The target is a DUF2493 domain-containing protein from Treponema.

Target sequence: MEEQKNIESLYKLMINGSRGIKDSKKIYDELEKIFAAHPDFILISGEARGVDSIAEEWAKSRNLPIEQHKPDWAKYGRGAGIIRNKEMILAADFVLIFWDGKSKGTKSVIDFCEKQGKPYKLSQVALMPHENK

Starting binder sequence: SSEIEEKLRKKFEQLKKMMENPKNVSKKEFEDIDKSIDKDLKEYVMKRFGLSEEEAEKILNKVGVKEEPYQDFDDVKDDIEDTYEDLKKKKQ

Predicted starting complex, target first:
């Protein structure tokens, strides 16, 4: 007898990170750790530059699915990014965060994860000396 | 703090409350506060640093005030000041 597969069994990993972070090796190393434990996970991405883009390229190279959450700027204006991030956190099984130690946007993701009891891993990443934010 | 700063703090606090229950807020309400904040942010930057509207817009775009998920004005203010100081150093 074949057991009916549950589509919801796929692991959902949210990626998030500070705007200036471009350390692709560190991002790949963390993604590989999760891939080893969950070889068929879905990447949840907010389409931001930097961390999101690097993670999306990695996921594409491994034929992993990407669930993109676009901000609804038309409906929410400047609130769209915060609302989109909250939706992503609620949808994820785990949140992988790369923080420059200063970004307020990344701080808000950390704070909401803690408020929701959402499992997450924080990786602090230094920026190049002449790059802020 | 200046009069424009207090207006901005109140508007960001209003926006924060709207985002706590966005299904209870109309699209027009989001549009109105967004436009009002944009106008006041330009005025703030122009007056604080003695800048033209074009220069103020460049700073606000570099900060990403429309895209970054700011929750209050003081965080926006800090990033605006950091960005202005960085641009001043690069002109030197």
């Amino acid at each position: 007898m074949e057991e009916q597969k549950n589509i919801e069994s796929l692991y959902k990993l949210m990626i998030n990170g500070s705007r200036g972070i471009k350390d692709s090796k560190k991002i790949y190393d963390e993604l590989e750790k999760i891939f080893a434990a969950h070889p068929d996970f879905i990447l949840i991405s907010g389409e931001a530059r930097g961390v999101d883009s690097i993670a999306e390229e990695w996921a594409k190279s491994r034929n992993l699915p990407i669930e993109q959450h676009k901000p609804d700027w038309a409906k929410y204006g400047r609130g769209a990014g915060i609302i989109r991030n909250k939706e992503m956190i609620l949808a994820a099984d785990f949140v992988l965060i790369f923080w420059d130690g200063k970004s307020k946007g990344t701080k808000s993701v950390i704070d909401f994860c803690e408020k929701q009891g959402k499992p997450y891993k924080l990786s602090q990443v230094a920026l190049m000396p002449h790059e802020n934010k | 703090s200046s009069e424009i700063e207090e207006k901005l703090r109140k508007k960001f606090e209003q926006l924060k409350k709207m985002m706590e229950n966005p299904k209870n807020v109309s699209k027009k309400e989001f549009e109105d506060i967004d436009k009002s904040i944009d106008k006041d942010l330009k005025e703030y930057v122009m007056k604080r640093f003695g800048l033209s509207e074009e220069e103020a817009e460049k700073i606000l775009n570099k900060v990403g005030v429309k895209e970054e998920p700011y929750q209050d004005f003081d965080d926006v203010k800090d990033d605006i000041e950091d960005t202005y100081e960085d641009l001043k150093k690069k002109k030197q």

Every structure and every effect on binding described here comes from computation, not experiment.

The first design applies D34S to the starting binder, the initial template, and scores about level with it. In helix 2, D34 packs against target G77 and R78, forming a salt bridge and hydrogen bonds with R78. Serine keeps the R78 packing and a hydrogen bond to its backbone, suggesting that a small polar group suffices without the charge. The template keeps D34.

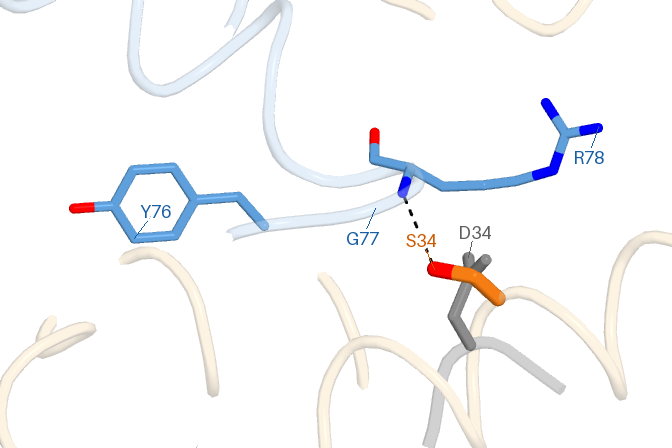
D34S beside target Y76, G77 and R78, with the old side chain gray, the new one orange and target residues blue. In every panel, a dashed line is a polar contact in that particular model; the description keeps to bonds found in a majority of the models.

D34L is predicted to impair binding severely, and no reliable complex emerges. Leucine is bulkier than aspartate or serine, and its side chain cannot hydrogen-bond to the backbone of target R78, which may explain the loss.

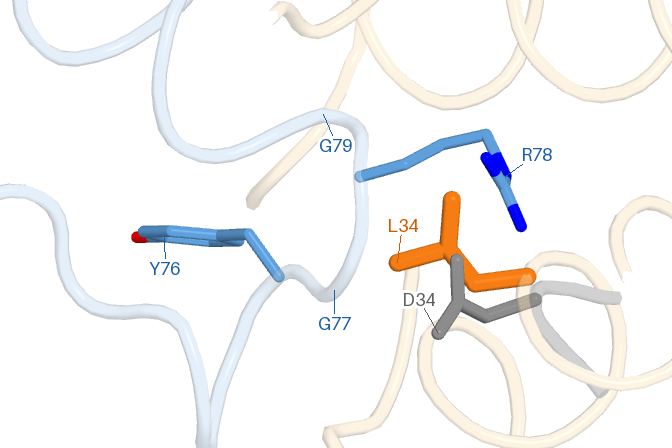
D34L laid onto the template's pose, near target Y76, G77, R78 and G79.

With F30Y, also in helix 2, the design scores below the template. Phenylalanine lies against target K75 and Y76, whereas tyrosine retains only Y76. The added hydroxyl may fit poorly in this largely nonpolar contact.

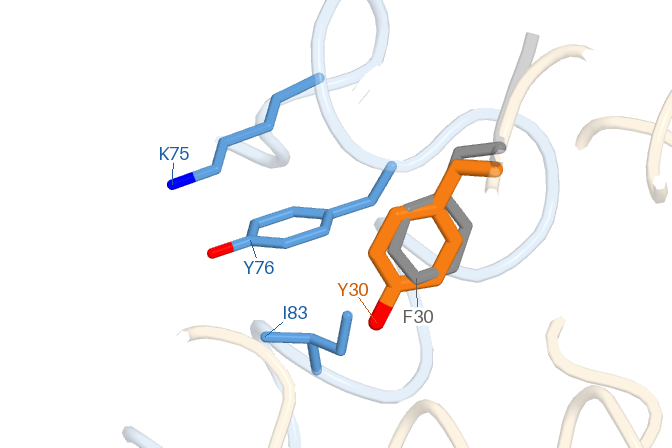
F30Y with target K75, Y76 and I83.

L15G, in helix 1, is expected to reduce affinity and leaves the binder's placement uncertain. Leucine rests against target R78. Glycine removes that side chain and may also loosen the helix.

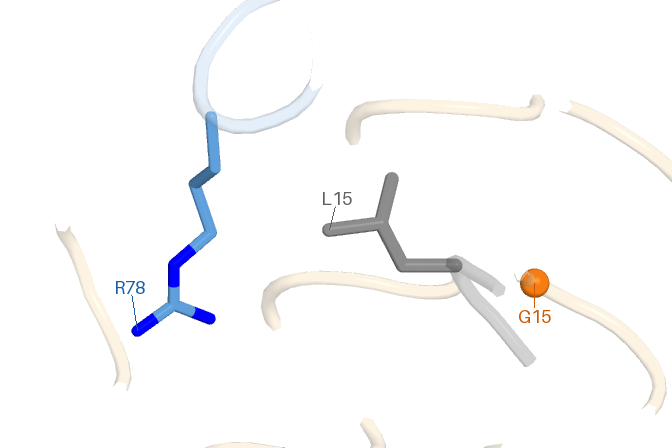
L15G next to target R78.

The I37R design is far less likely to bind, by the model, and has no dependable pose. I37 in helix 2 also packs against target R78, so the change probably replaces a nonpolar contact with repulsion between arginines.

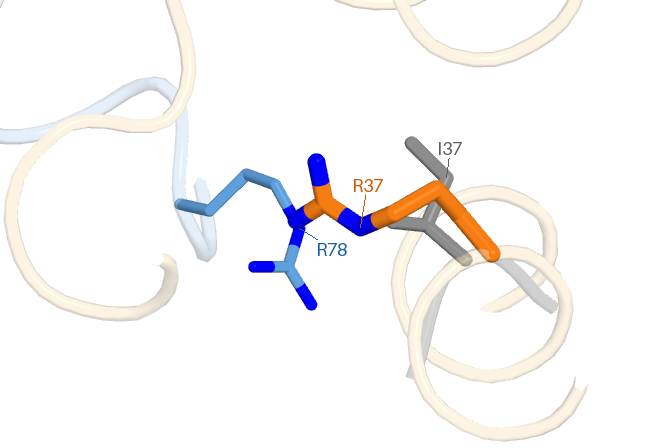
I37R superimposed on the template's pose, beside target R78.

Together, D34Q and the loop changes V65A and K66R are predicted to diminish binding sharply. In the template, the V65 backbone hydrogen-bonds to target R78, while K66 only grazes target W73 and R78. The new complex is too uncertain to read, and this design cannot separate the three effects.

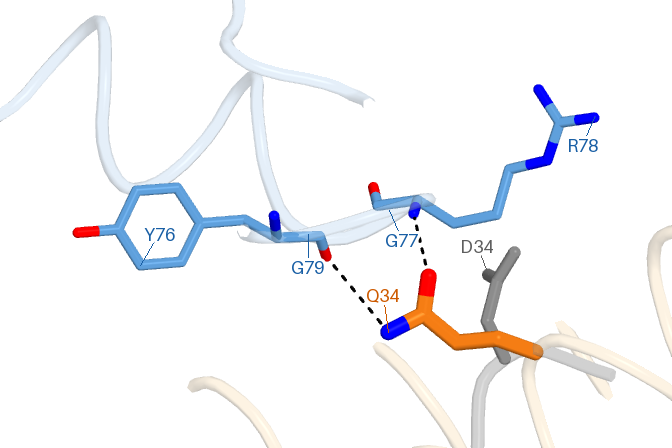
The D34Q change of the combined design, with target Y76, G77, R78 and G79.

D34Q alone scores far below the template, again without a reliable pose, so it is enough to account for the preceding loss. Glutamine can form hydrogen bonds but is longer than aspartate or serine. Position 34 thus appears to need a short side chain against target R78.

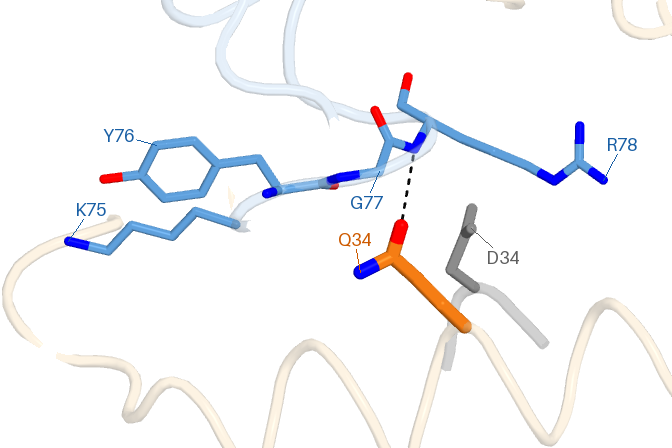
D34Q alone, with target K75, Y76, G77 and R78.

E68D is predicted to impair binding, and its docking is uncertain. From the binder's loop, E68 forms a salt bridge with target R19. Aspartate preserves the charge but is one carbon shorter and may not reach as well.

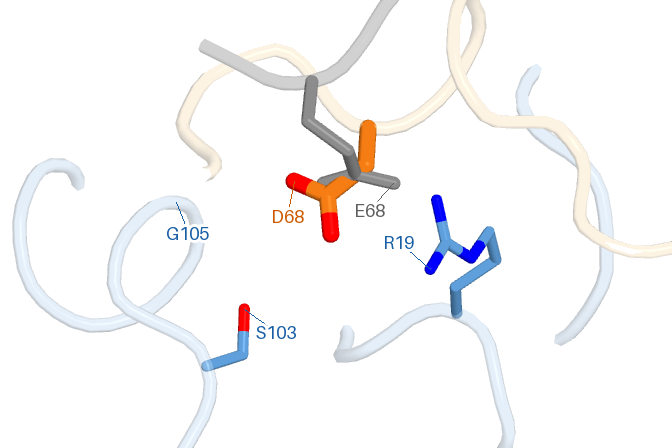
E68D near target R19, S103 and G105.

Combining M19R, F30M and E67D is expected to reduce affinity greatly. In the template, M19 of helix 1 covers target G79, I82 and I83, F30 meets target K75 and Y76, and loop residue E67 lies against target W73. No trustworthy pose remains. Placing a charge on the nonpolar patch and losing an aromatic ring are plausible causes, but neither is isolated.

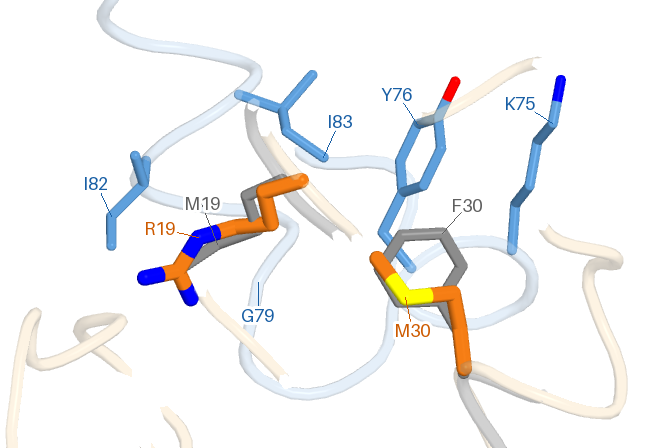
M19R and F30M laid onto the template's pose, with target K75, Y76, G79, I82 and I83.

The design carrying K27Y, D38Y and V63D scores below the template. In helix 2, Y27 packs against target K75, which lysine only brushed, but Y38 gives up the aspartate's salt bridge to target R78. Position 63, in helix 3, stays marginal. Binder D34 and V65 also lose backbone hydrogen bonds to R78. The weaker hold on that arginine may outweigh the gains, which include a salt bridge from binder D79 to target R19.

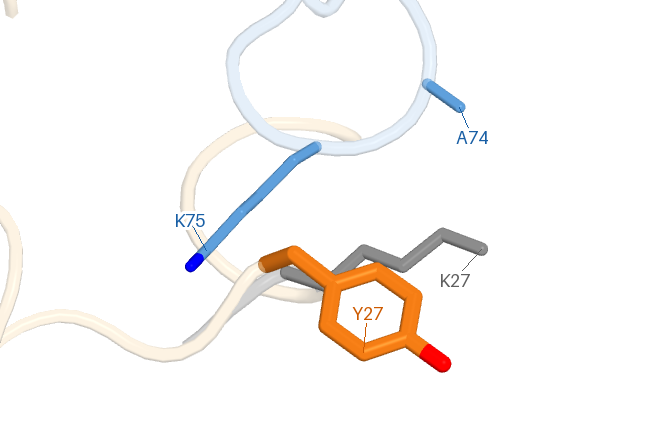
K27Y beside target A74 and K75.

The loop changes E67D, P69G and Q71E together are predicted to improve binding. D67 stays against target W73 and adds a salt bridge to target R19. G69 largely gives up proline's packing on target I82 and G105, while E71 packs against I82 and hydrogen-bonds to target S108, both barely reached by glutamine. Glycine's flexibility may help the acids settle, although no single change can be credited. This design becomes the template.

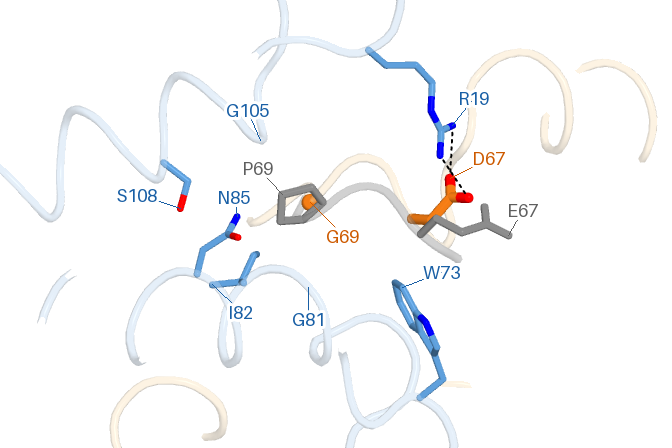
P69G and E67D among target R19, W73, G81, I82, N85, G105 and S108.

On this template, L15N, P22E and E68D are predicted to diminish binding greatly, with no credible pose. The changes put polar groups where L15 meets target R78 and where loop residue P22 meets target Y76 and I83. They also shorten the acid paired with target R19. Any of these could contribute.

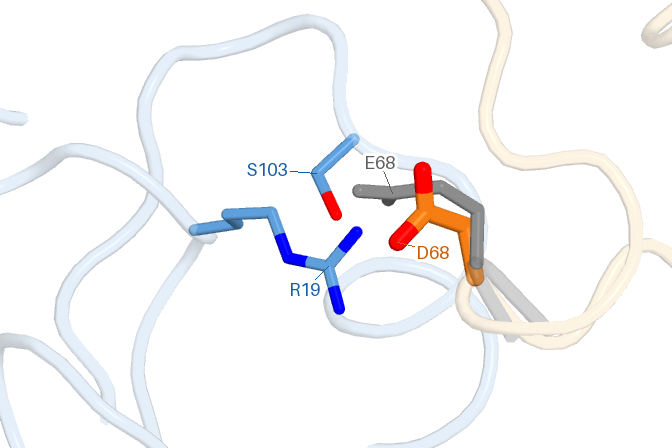
E68D overlaid on the template's pose, near target R19 and S103.

With E20Q, V65I and Y70M, the design is much less likely to bind, by the model. Position 20 has no stable target contact before or after. I65 loses the backbone hydrogen bond to target R78, and M70 only skims target K104, against which tyrosine packed. Binder D67 also loses its packing on target W73, and E71 its bond to target S108. A disturbed loop may be responsible, despite some new packing elsewhere.

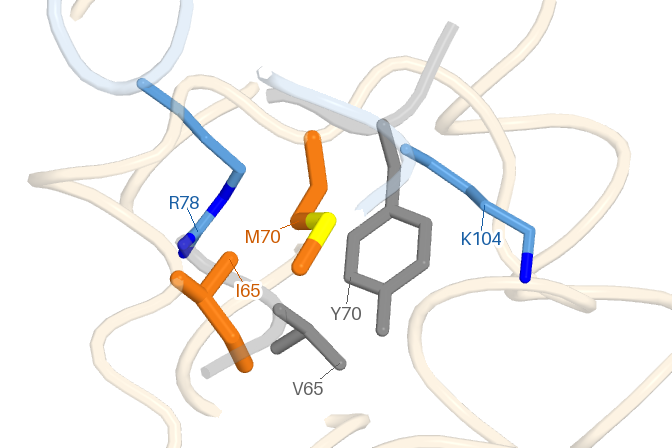
Y70M and V65I with target R78 and K104.

D78E, in helix 4, is expected to enhance affinity. The aspartate has no lasting target contact, whereas glutamate forms a salt bridge with target K104, presumably through its longer reach. Binder E68 also gains a hydrogen bond to the backbone of target G105. The change is carried into the template.

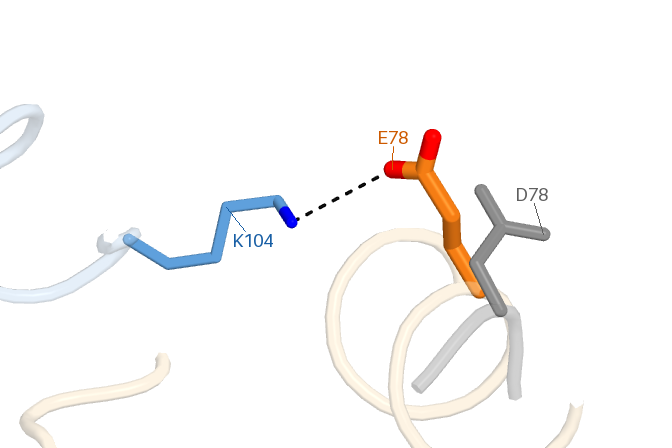
D78E beside target K104.

F30E scores far below the new template. Phenylalanine here packs against target Y76 and I83. Glutamate keeps Y76 and hydrogen-bonds to the backbone of target G77, but loses I83. The binder shifts, and its D34 loses hydrogen bonds to target R78. As with tyrosine, added polarity seems unsuited to this site.

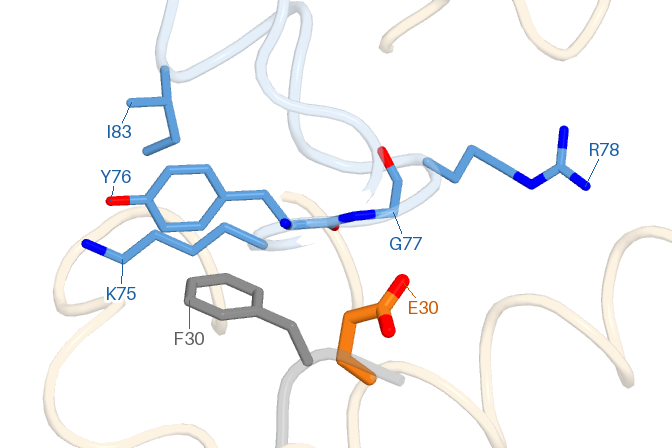
F30E with target K75, Y76, G77, R78 and I83.

E68Q is predicted to impair binding severely. In this template, E68 pairs with target R19 and hydrogen-bonds to target S103 and the backbone of K104 and G105. Glutamine loses this network, the binder moves, and its D67 also parts from R19. Taken with E68D, this suggests that both charge and length matter.

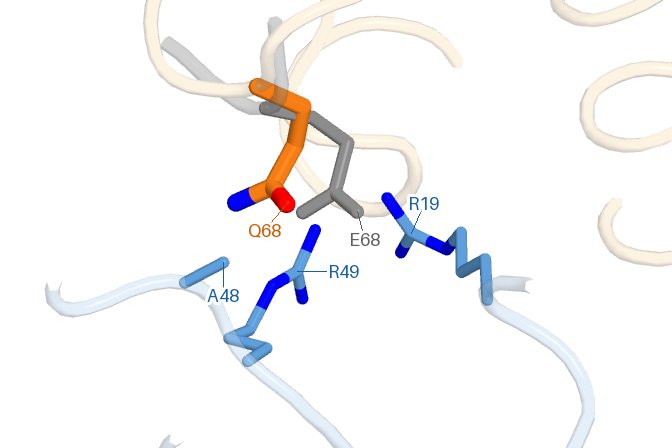
E68Q near target R19, A48 and R49, with the old binder laid onto the new pose.

M19Y is predicted to boost binding and is kept. Tyrosine covers the same target residues as methionine, G79, I82 and I83, perhaps more fully with its broad ring. Binder E20 now packs against target K86 and forms a salt bridge with target K115, while binder E71 pairs with K86. These gains may outweigh the loss of some contacts from binder L15 and D34 around target R78.

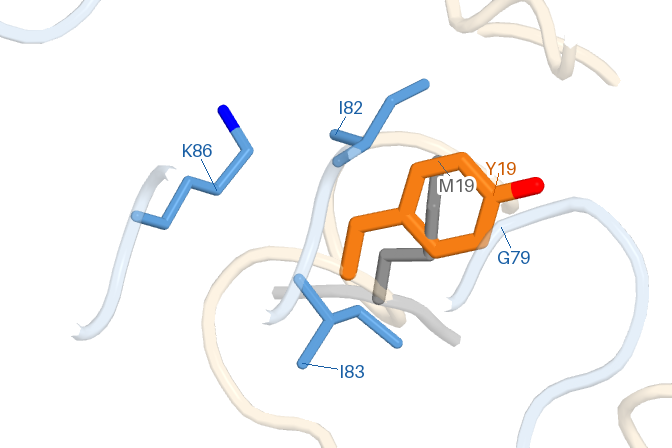
M19Y with target G79, I82, I83 and K86.

This design is the best overall. It carries M19Y, E67D, P69G, Q71E and D78E, scores far above the starting binder and has a confidently predicted interface.

Final binder sequence: SSEIEEKLRKKFEQLKKMYENPKNVSKKEFEDIDKSIDKDLKEYVMKRFGLSEEEAEKILNKVGVKDEGYEDFDDVKEDIEDTYEDLKKKKQ

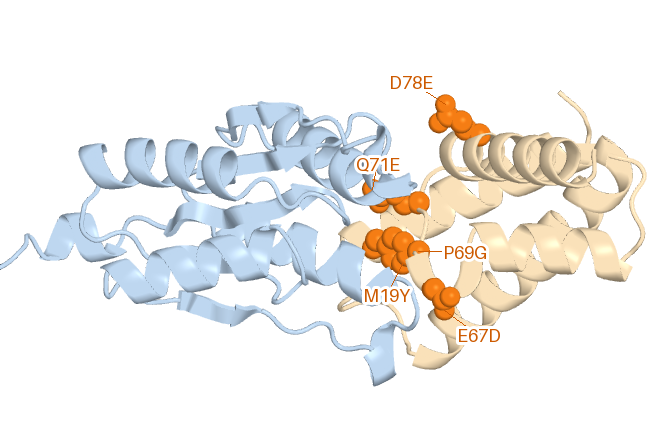
The final complex, with the target pale blue, the binder pale orange and side chains that differ from the start as orange spheres.

For this target, the predictions favor a binder that covers a small hydrophobic patch and meets the surrounding basic residues with acids. Binder Y19, P22 and F30 cover target Y76, G79, I82 and I83, with tyrosine preferred to methionine at 19 and phenylalanine the best residue tried at 30. Target R78 is best met by a short polar residue, aspartate or serine, at binder position 34, with D38 supplying a salt bridge and L15 and I37 kept nonpolar. Position 68 calls for glutamate to engage target R19. Binder Y70, D75, E78 and D79 gather around target K104, with D75 also pairing with target K107, while binder E20 and E71 reach target K115 and K86.

The predictions disfavor larger side chains at binder position 34, glycine at 15, a positive charge at 37, added polarity at 30, and a shorter or neutral residue at 68.